The target is a YraN family protein from Vampirovibrio, and the binder is an antibody Fv made of a VH and a VL domain.

Target sequence: MSQAGNQTGHRGEQIAQLFLRQKGFRIEALNWRWGKNGEIDLVVFHPEVKLLAFVEVKTRKSLAQGSPQEAVDQKKIHQILSLAEAYLSTHPVSADVSIRFDVIAIYFPGGAQPANITHIESAFTSNDA

Starting design, VH then VL: VH: EVKLLESGPGLVAPSESLSITCTISGFSVEEDDISWIRQPPGKGLEWLGVIDEKGKKSFNSLFKSRLSITRDNSKSQVFLEMDSLQTDDTAMYYCAKSIEWTLIDYWGQGTSVTVSS VL: EIVMTQSPKFMSTSIGDRVNITCKATQNIGFSFTWYQQKPGQSPQALIFLAFLRFTGVPARFTGSGSGTDFTLTINNVKSEDLADYFCLQSENSSATFGSGTKLEIK

This is the structural model for those sequences.
């Protein structure tokens, strides 16, 4: 089995998937792409809450590079909103399903320091664009 | 609410077979796997095996020759069968919800099985 | 076959103390590691998965750290309800192995 080139990013996405599954989410798509517009890291659905979430996963080895909880920049927000519109046009949901945009931030400090994960629910909305 | 309930025979004679039923509610059987674990009296936990939603299985190599795990999704039930029981198979037997086969997150109450003549 | 060596086997502590329980794997298992608590007369309950993530409802005084082969459960500010057996579990390669357990007594 060959190793992927970006092990920290792939490990972070694996951790985010299991974290979300433990919280009751179903994984609807991984690294979903639409043309040249980039990708959504995770699309997840919580059947009991009727919630579809578009999730950005951020991984860091050092807090010196800024907080994992920091807001997604405006360019990335525009990108994610555009991709989400494309996803919904090809994967319609019923009117009772809520749409949310989340960030999962994972910090891998190394050494004896524990890793950390933060789930930022509703990190932005369509009004932030 | 996630619930798992084990139902078994209580007492089994040596050399005979064990059959335990796990009845499941409160989670999607389409996405999650069921593990079986046992705990001999006063001792630690032993993982026995897992079955996914499609019936694919993985077993602890120490028990593989004696175990069968099957499921009936229409009844939300999973079944453990173990052959050739001996007194050291006396234990509390648990079924549990798993993610990615072996990440066990919710446990049943357990059912006690005693192997004695 | 991956063997999990858990220590200590027994620990006696006082309310308010900090306690460390360790597990060591014979092979690198990354973050495929879970801690369980089993109170007297109960089935096990999940505490920490992926080595460092608390399950829903687990108090913040429980923390997990480590990756690869060396893992630690830390209980800060021990409370009387923490009297239990604690088990680690490795879950690498579609199989699982429990550690032998740690019995925590509260004075």
């Amino acid at each position: 089995m060959s190793q992927a080139g970006n092990q920290t990013g792939h490990r972070g996405e694996q951790i985010a998937q299991l974290f979300l599954r433990q919280k009751g989410f179903r994984i609807e798509a991984l690294n979903w792409r639409w043309g040249k517009n980039g990708e959504i890291d995770l699309v997840v659905f919580h059947p009991e809450v009727k919630l579809l979430a578009f999730v950005e996963v951020k991984t860091r080895k050092s807090l010196a590079q800024g907080s994992p909880q920091e807001a997604v920049d405006q360019k990335k927000i525009h990108q994610i909103l555009s991709l989400a519109e494309a996803y919904l046009s090809t994967h319609p949901v019923s009117a009772d399903v809520s749409i949310r945009f989340d960030v999962i931030a994972i910090y891998f400090p190394g050494g004896a320091q524990p890793a950390n994960i933060t789930h930022i629910e509703s990190a932005f909305t369509s009004n932030d664009a | 609410e996630v619930k798992l309930l084990e139902s078994g025979p209580g007492l089994v004679a040596p050399s005979e077979s064990l059959s335990i039923t796990c009845t499941i509610s409160g989670f999607s059987v389409e996405e999650d796997d069921i593990s079986w674990i046992r705990q001999p009296p006063g001792k630690g936990l032993e993982w026995l095996g897992v079955i996914d939603e499609k019936g694919k299985k993985s077993f602890n190599s120490l028990f593989k020759s004696r175990l069968s795990i099957t499921r009936d999704n229409s009844k939300s039930q999973v079944f453990l069968e173990m052959d050739s029981l001996q007194t050291d198979d006396t234990a509390m037997y648990y079924c549990a919800k798993s993610i990615e086969w072996t990440l066990i997150d919710y446990w049943g109450q357990g059912t006690s099985v005693t192997v004695s003549s | 076959e991956i063997v999990m060596t858990q220590s200590p086997k027994f620990m006696s502590t006082s309310i308010g103390d900090r306690v460390n329980i360790t597990c060591k794997a014979t092979q690198n298992i990354g973050f495929s590691f879970t801690w369980y608590q089993q109170k007297p007369g109960q089935s096990p309950q999940a505490l920490i998965f992926l080595a460092f993530l608390r399950f829903t409802g687990v108090p913040a005084r429980f923390t997990g750290s480590g990756s690869g082969t060396d893992f630690t459960l830390t209980i800060n500010n021990v409370k009387s309800e923490d009297l239990a057996d604690y088990f680690c579990l490795q879950s690498e390669n579609s199989s699982a192995t429990f550690g032998s357990g740690t019995k925590l007594e509260i004075k």

Every structure and every effect on binding described here is computed by a structural model; the effects are likely, but none has been verified by measurement. Residues are numbered sequentially along each chain as shown.

Consider the VH swap E31→S, which is predicted to leave binding essentially alone. Residue 31 lies in CDR-H1, where the glutamate of the starting design rests against target R26. The serine that replaces it is short and uncharged, and makes no lasting contact with the target. The loss costs little in the model, which suggests that the R26 contact contributes little to predicted binding. The starting design remains the baseline.

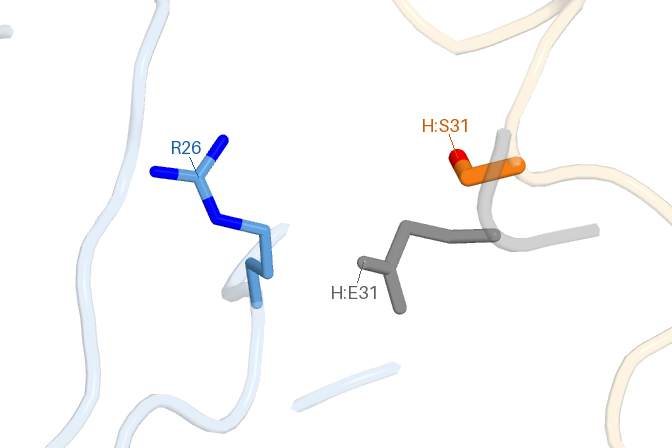
Close-up of VH E31→S with target R26, showing the old side chain in gray, the new one in orange and the target residue in blue. Here and below, any dashes link polar atoms that lie close in one sampled model; the text counts only contacts that most of the models share.

In simulations of the complex with the target, the VL G30→D mutant is predicted to bind more favorably than the baseline. Glycine 30, in CDR-L1, has no side chain to offer and makes no steady contact with the target. Aspartate at the same position forms a salt bridge with target R11. The likely reason for the gain is simple charge pairing, an acid placed opposite a base that was previously unanswered. This mutant becomes the new baseline.

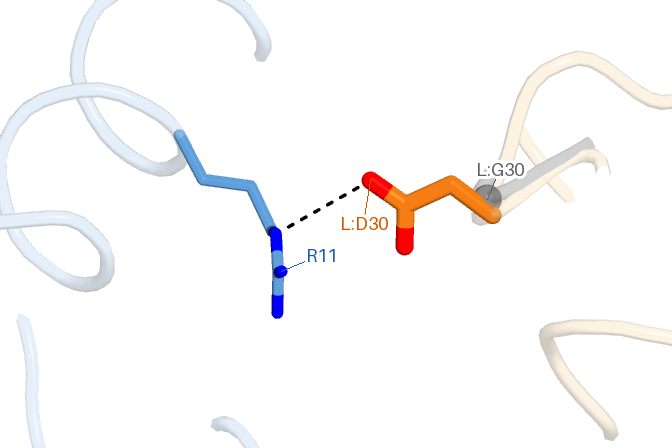
Close-up of VL G30→D with target R11.

With that design as the baseline, the VH swap E31→D is expected to keep affinity for the target about where it was. In this baseline E31 forms a salt bridge with target R26. Aspartate keeps the negative charge on a shorter side chain, loses R26 and only grazes target R21. As with serine at this position, giving up R26 has little predicted consequence, so the interaction is probably a minor one. The baseline stands.

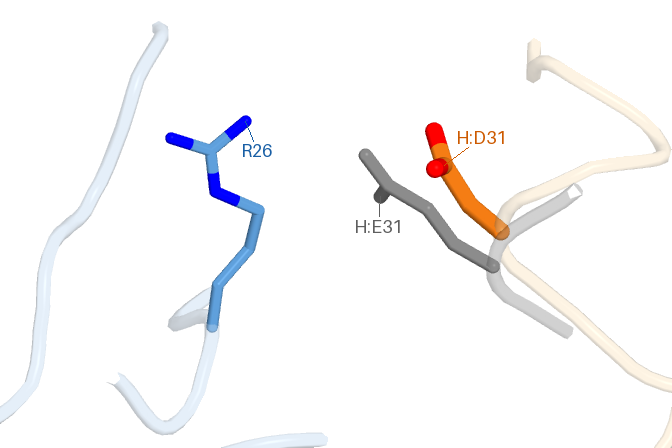
Close-up of VH E31→D with target R26.

By the model's reckoning, the VL swap F49→L severely compromises binding. F49 is a framework residue, yet it takes a direct part in the interface, lying against target L18, F19 and Q22. For the leucine mutant the model finds no binding pose it can trust, so there are no new contacts to compare. Leucine is still hydrophobic but smaller and not aromatic, which suggests that the bulk or the flat ring of phenylalanine matters here. The baseline is unchanged.

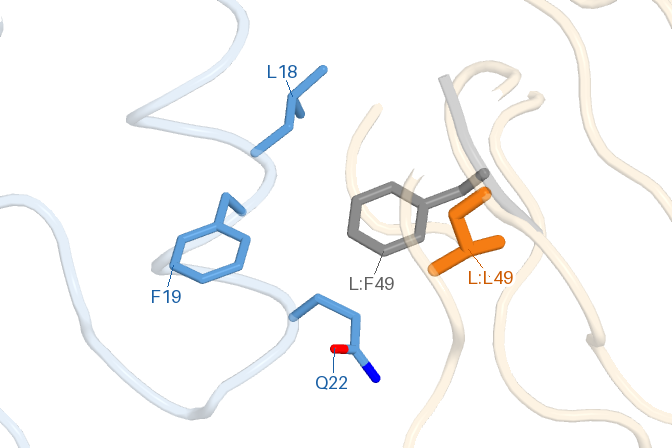
Close-up of VL F49→L, laid onto the pose of the earlier design, with target L18, F19 and Q22.

Consider the double mutant VH D32→Y with VL F52→Y, which is predicted to worsen binding greatly. In the baseline, D32 in CDR-H1 forms a salt bridge with target R21, while F52 in CDR-L2 packs against I15, A115, N116 and I117. The double mutant has no reliably predicted pose. One swap removes a charge and the other adds a polar hydroxyl to a largely hydrophobic contact; either could be responsible, and this mutant cannot separate them. It is set aside.

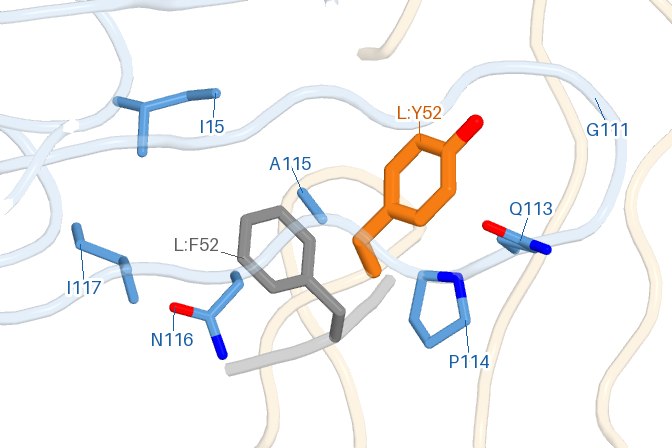
Close-up of VL F52→Y with target I15, G111, Q113, P114, A115, N116 and I117.

In simulations of the complex, the mutant combining VH I99→L with VL F31→I is predicted to bind more favorably than the baseline. In CDR-H3, I99 touches target R21 and Q22; L99 keeps both, adds L18 and forms a hydrogen bond to R21 through its own backbone. In CDR-L1, F31 packs on R11 and F108, whereas I31 packs on I15 and F108. The whole pose shifts: VL F52 gains F108 and the backbone of VL T56 gains a hydrogen bond to Q22, while VH E31 and D32 lose their salt bridges to R26 and R21. The added hydrophobic contact plausibly outweighs those losses, though credit cannot be divided between the two swaps. This mutant is the new baseline.

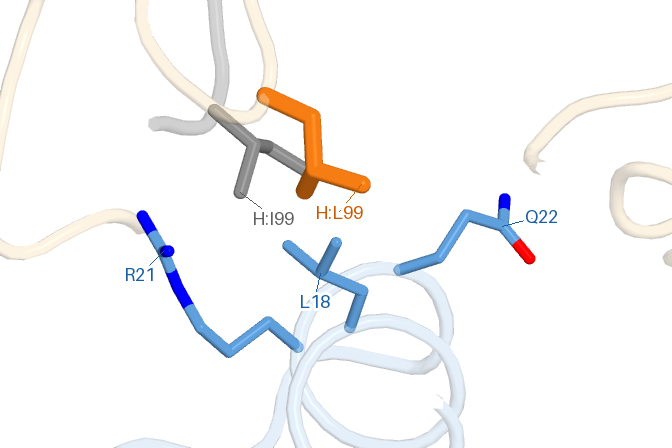
Close-up of VH I99→L with target L18, R21 and Q22.

With this design as the baseline, the VL swap F55→A is predicted to lower affinity for the target sharply. F55, in CDR-L2, packs against target Q22, and alanine scarcely reaches it. The pose moves as well. VH E100 loses both its packing on L18 and its salt bridge with R21, and VL I31 exchanges I15 for R11, while VL L53 picks up L18. Removing a large aromatic side chain probably leaves a gap that the rest of the interface cannot fill. The baseline stays in place.

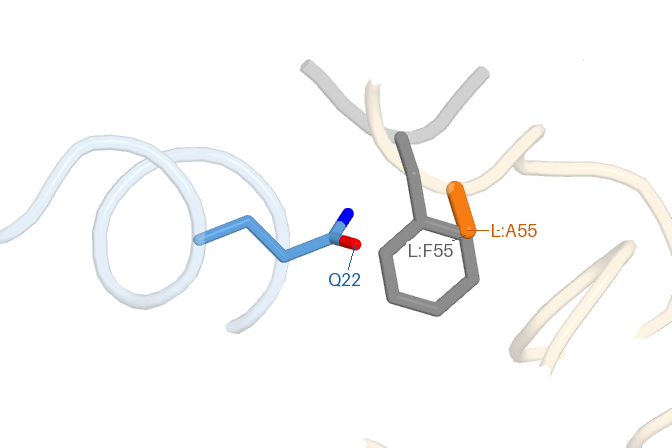
Close-up of VL F55→A with target Q22.

The pairing of VH W101→T with VL D30→Y appears, in the model, to compromise binding badly. W101, in CDR-H3, makes no steady contact with the target, and neither does the threonine. At VL position 30, tyrosine cannot replace the negative charge of aspartate, and the salt bridge with target R11 disappears. The pose shifts and VH L99 loses L18. The lost charge pair is a plausible contributor, but the two swaps are not tested apart. The mutant is not carried forward.

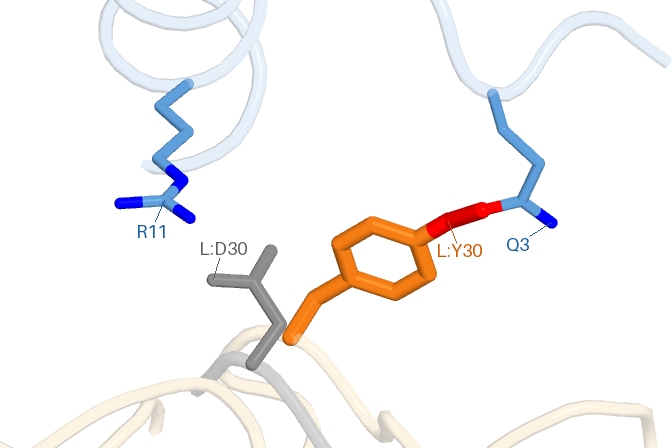
Close-up of VL D30→Y with target Q3 and R11.

Consider VH E100→D together with VL L50→Q, a mutant predicted to bind far less well than the baseline. E100, in CDR-H3, packs on target L18 and forms a salt bridge with R21; L50, in CDR-L2, packs on I15 and L18. No dependable pose is found for the mutant. Aspartate preserves the charge, whereas glutamine puts a polar group against two hydrophobic residues, so L50→Q is the more suspect swap, without being proven so. The baseline remains.

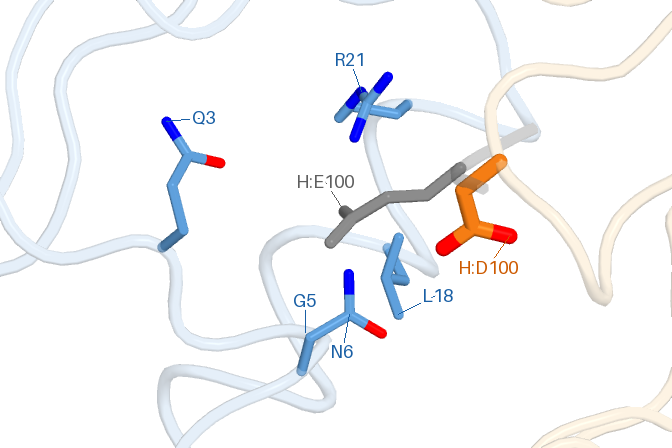
Close-up of VH E100→D, laid onto the pose of the earlier design, with target Q3, G5, N6, L18 and R21.

In simulations of the complex, the triple mutant VH S28→K, VL L53→T and VL T56→L is predicted to bind much less favorably than the baseline. In CDR-H1, S28 only brushes target E48, and the lysine makes no steady contact. In CDR-L2, L53 packs on I15, F19 and I117, but T53 merely skims them. L56 keeps the backbone hydrogen bond to Q22 and loses the one made by the threonine side chain. The pose shifts, and VL I31 gains R11. Weaker hydrophobic packing at 53 may well contribute, but the three effects remain entangled. The baseline is retained.

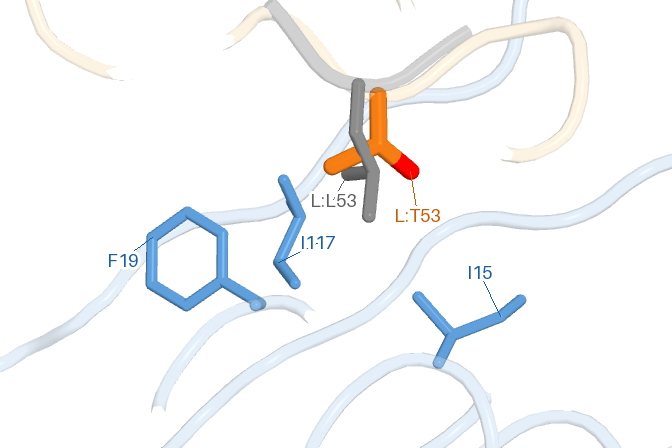
Close-up of VL L53→T with target I15, F19 and I117.

With the baseline unchanged, the pair VH E30→T and VH E100→D is predicted to hold affinity at about the same level. Position 30, in CDR-H1, has no steady target contact with either residue. At 100, the shorter aspartate still packs on target L18 but loses the salt bridge with R21. The model therefore seems to tolerate aspartate here, which throws further suspicion on L50→Q in the earlier pairing with E100→D. The baseline does not move.

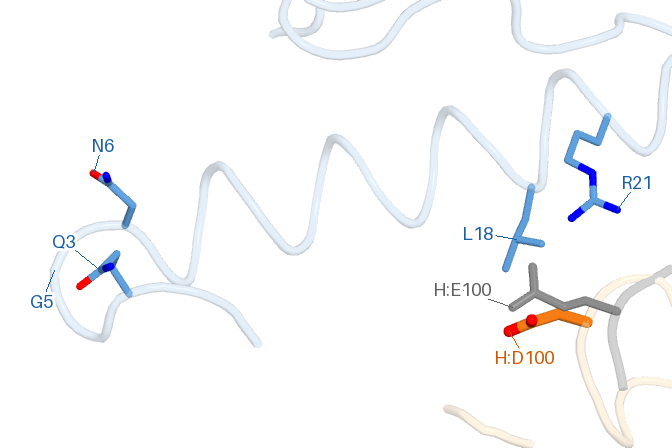
Close-up of VH E100→D with target Q3, G5, N6, L18 and R21.

The VL swap F52→T, tested alone, appears in the model to be highly damaging to binding. In the baseline F52 packs against target I15, F108, A115 and N116. Threonine is much smaller, partly polar and not aromatic, and the mutant yields no pose the model can support. The likeliest reading is that this site needs a large hydrophobic side chain to cover it. The mutant is dropped.

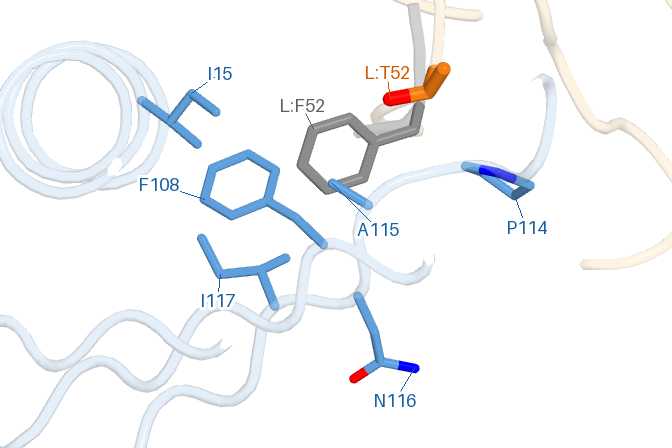
Close-up of VL F52→T with target I15, F108, P114, A115, N116 and I117.

Consider the triple mutant VH L99→I, VL L53→R and VL T56→S, which is predicted to worsen binding greatly. It undoes the earlier change at VH 99, where leucine packs on target L18, R21 and Q22. It also places a positive charge where L53 packs on I15, F19 and I117, and replaces T56, which hydrogen-bonds to Q22 through both backbone and side chain. No trustworthy pose results. A charge set among hydrophobic residues is a reasonable suspect, but no single swap can be blamed. The baseline holds.

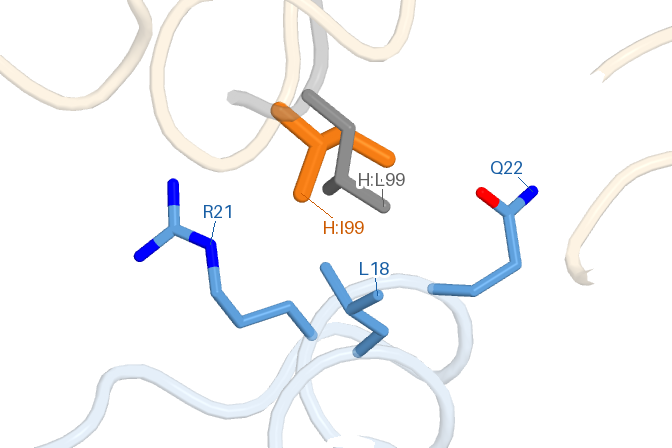
Close-up of VH L99→I with target L18, R21 and Q22.

In simulations of the complex, the mutant carrying VH E30→W, VL D30→T and VL T56→Y is predicted to bind far less favorably than the baseline. VH E30 has no steady target contact to lose. VL D30, however, has its salt bridge with target R11, which uncharged threonine cannot form, and T56 has its hydrogen bonds to Q22. The model again gives no confident placement, so the contacts cannot show which swap does the harm. The baseline stays.

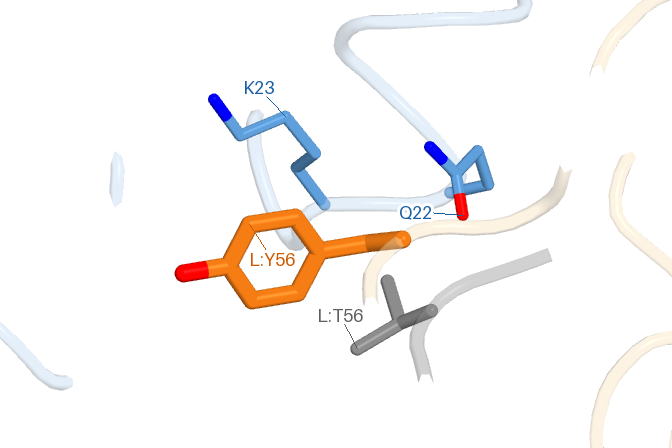
Close-up of VL T56→Y with target Q22 and K23.

With the same design as the baseline, the triple mutant VH D32→Y, E100→D and W101→K is predicted to raise affinity for the target. D32 has no steady contact in this baseline, and Y32 only grazes target R21. D100 retains both the packing on L18 and the salt bridge with R21 that E100 makes. Neither W101 nor K101 touches the target steadily. These contacts hardly change, so they do not explain the gain, and it cannot be assigned to any one swap. The mutant becomes the new baseline.

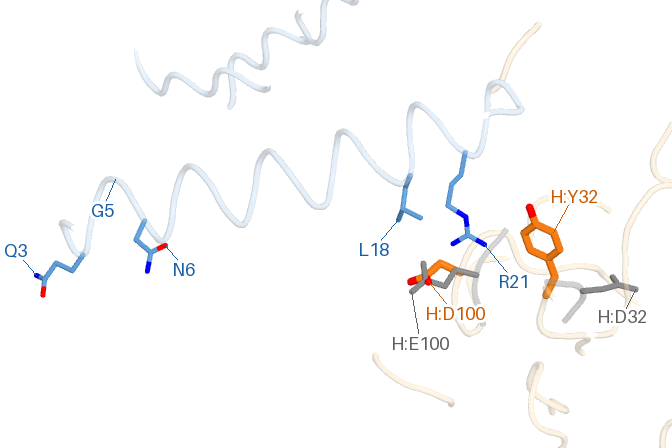
Close-up of VH E100→D and D32→Y with target Q3, G5, N6, L18 and R21.

The VL swap F52→Y, now on its own, appears in the model to compromise binding severely. F52 packs on target I15, F108, A115 and N116; Y52 packs on P114 and A115 instead. Elsewhere, VL I31 trades F108 for R11, VL L53 loses F19, and the side chain of VL S67 loses its hydrogen bond to the backbone of G111, while VH Y32 gains packing on R21. Tyrosine keeps the aromatic ring, so its added polar hydroxyl is the probable source of trouble. The same swap may therefore account for the earlier failure alongside VH D32→Y. The baseline is kept.

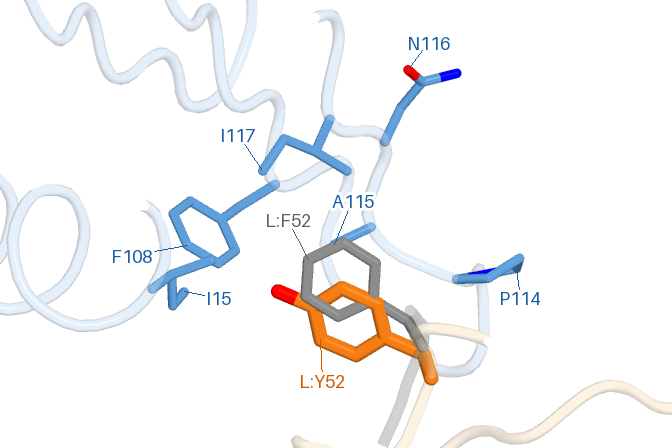
Close-up of VL F52→Y with target I15, F108, P114, A115, N116 and I117.

The best design overall is thus the mutant that brought in VH Y32, D100 and K101, on top of VH L99 and VL D30 and I31. It is predicted to bind far better than the starting design.

Final design, VH then VL: VH: EVKLLESGPGLVAPSESLSITCTISGFSVEEYDISWIRQPPGKGLEWLGVIDEKGKKSFNSLFKSRLSITRDNSKSQVFLEMDSLQTDDTAMYYCAKSLDKTLIDYWGQGTSVTVSS VL: EIVMTQSPKFMSTSIGDRVNITCKATQNIDISFTWYQQKPGQSPQALIFLAFLRFTGVPARFTGSGSGTDFTLTINNVKSEDLADYFCLQSENSSATFGSGTKLEIK

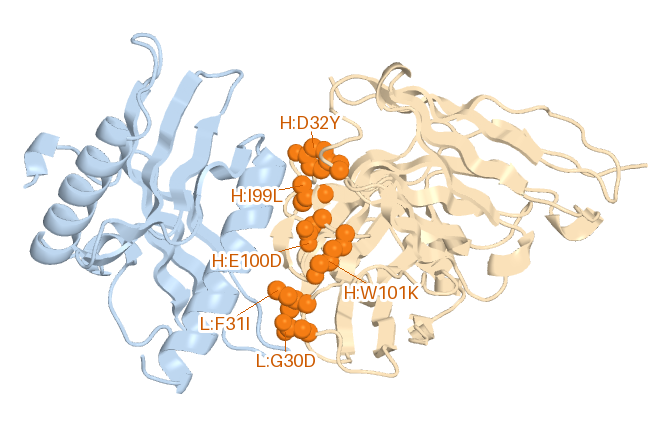
The whole final complex, with the target in pale blue, the binder in pale orange and the side chains that differ from the start as orange spheres.

Taken together, the predictions favor a binder that covers a hydrophobic patch on this target, built around I15, L18, F19, F108, A115 and I117, and that answers the arginines at its edge with acids. VL carries most of the load. Positions 49, 52 and 55 each call for phenylalanine: the single swaps F49→L, F52→T, F52→Y and F55→A are all predicted to be very costly, so smaller side chains are best avoided at all three, as is a hydroxyl at 52. VL 50 and 53 appear to want leucine, since polar or charged replacements occur only in failing mutants, though always in company.

Charge helps where it meets its partner. Aspartate at VL 30, opposite R11, is favored by a swap tested alone, and both mutants that remove it fare badly, albeit with other changes present. An acid at VH 100 suits L18 and R21, and either glutamate or aspartate seems acceptable. Leucine at VH 99 and isoleucine at VL 31 are favored as a pair, their separate shares unknown. Threonine at VL 56 is best left alone, as every mutant that replaces it does poorly, though never by that swap alone. VH 31 tolerates change, with serine and aspartate both near neutral in the backgrounds tested. The benefit of the last improvement, at VH 32, 100 and 101, is best treated as belonging to the combination.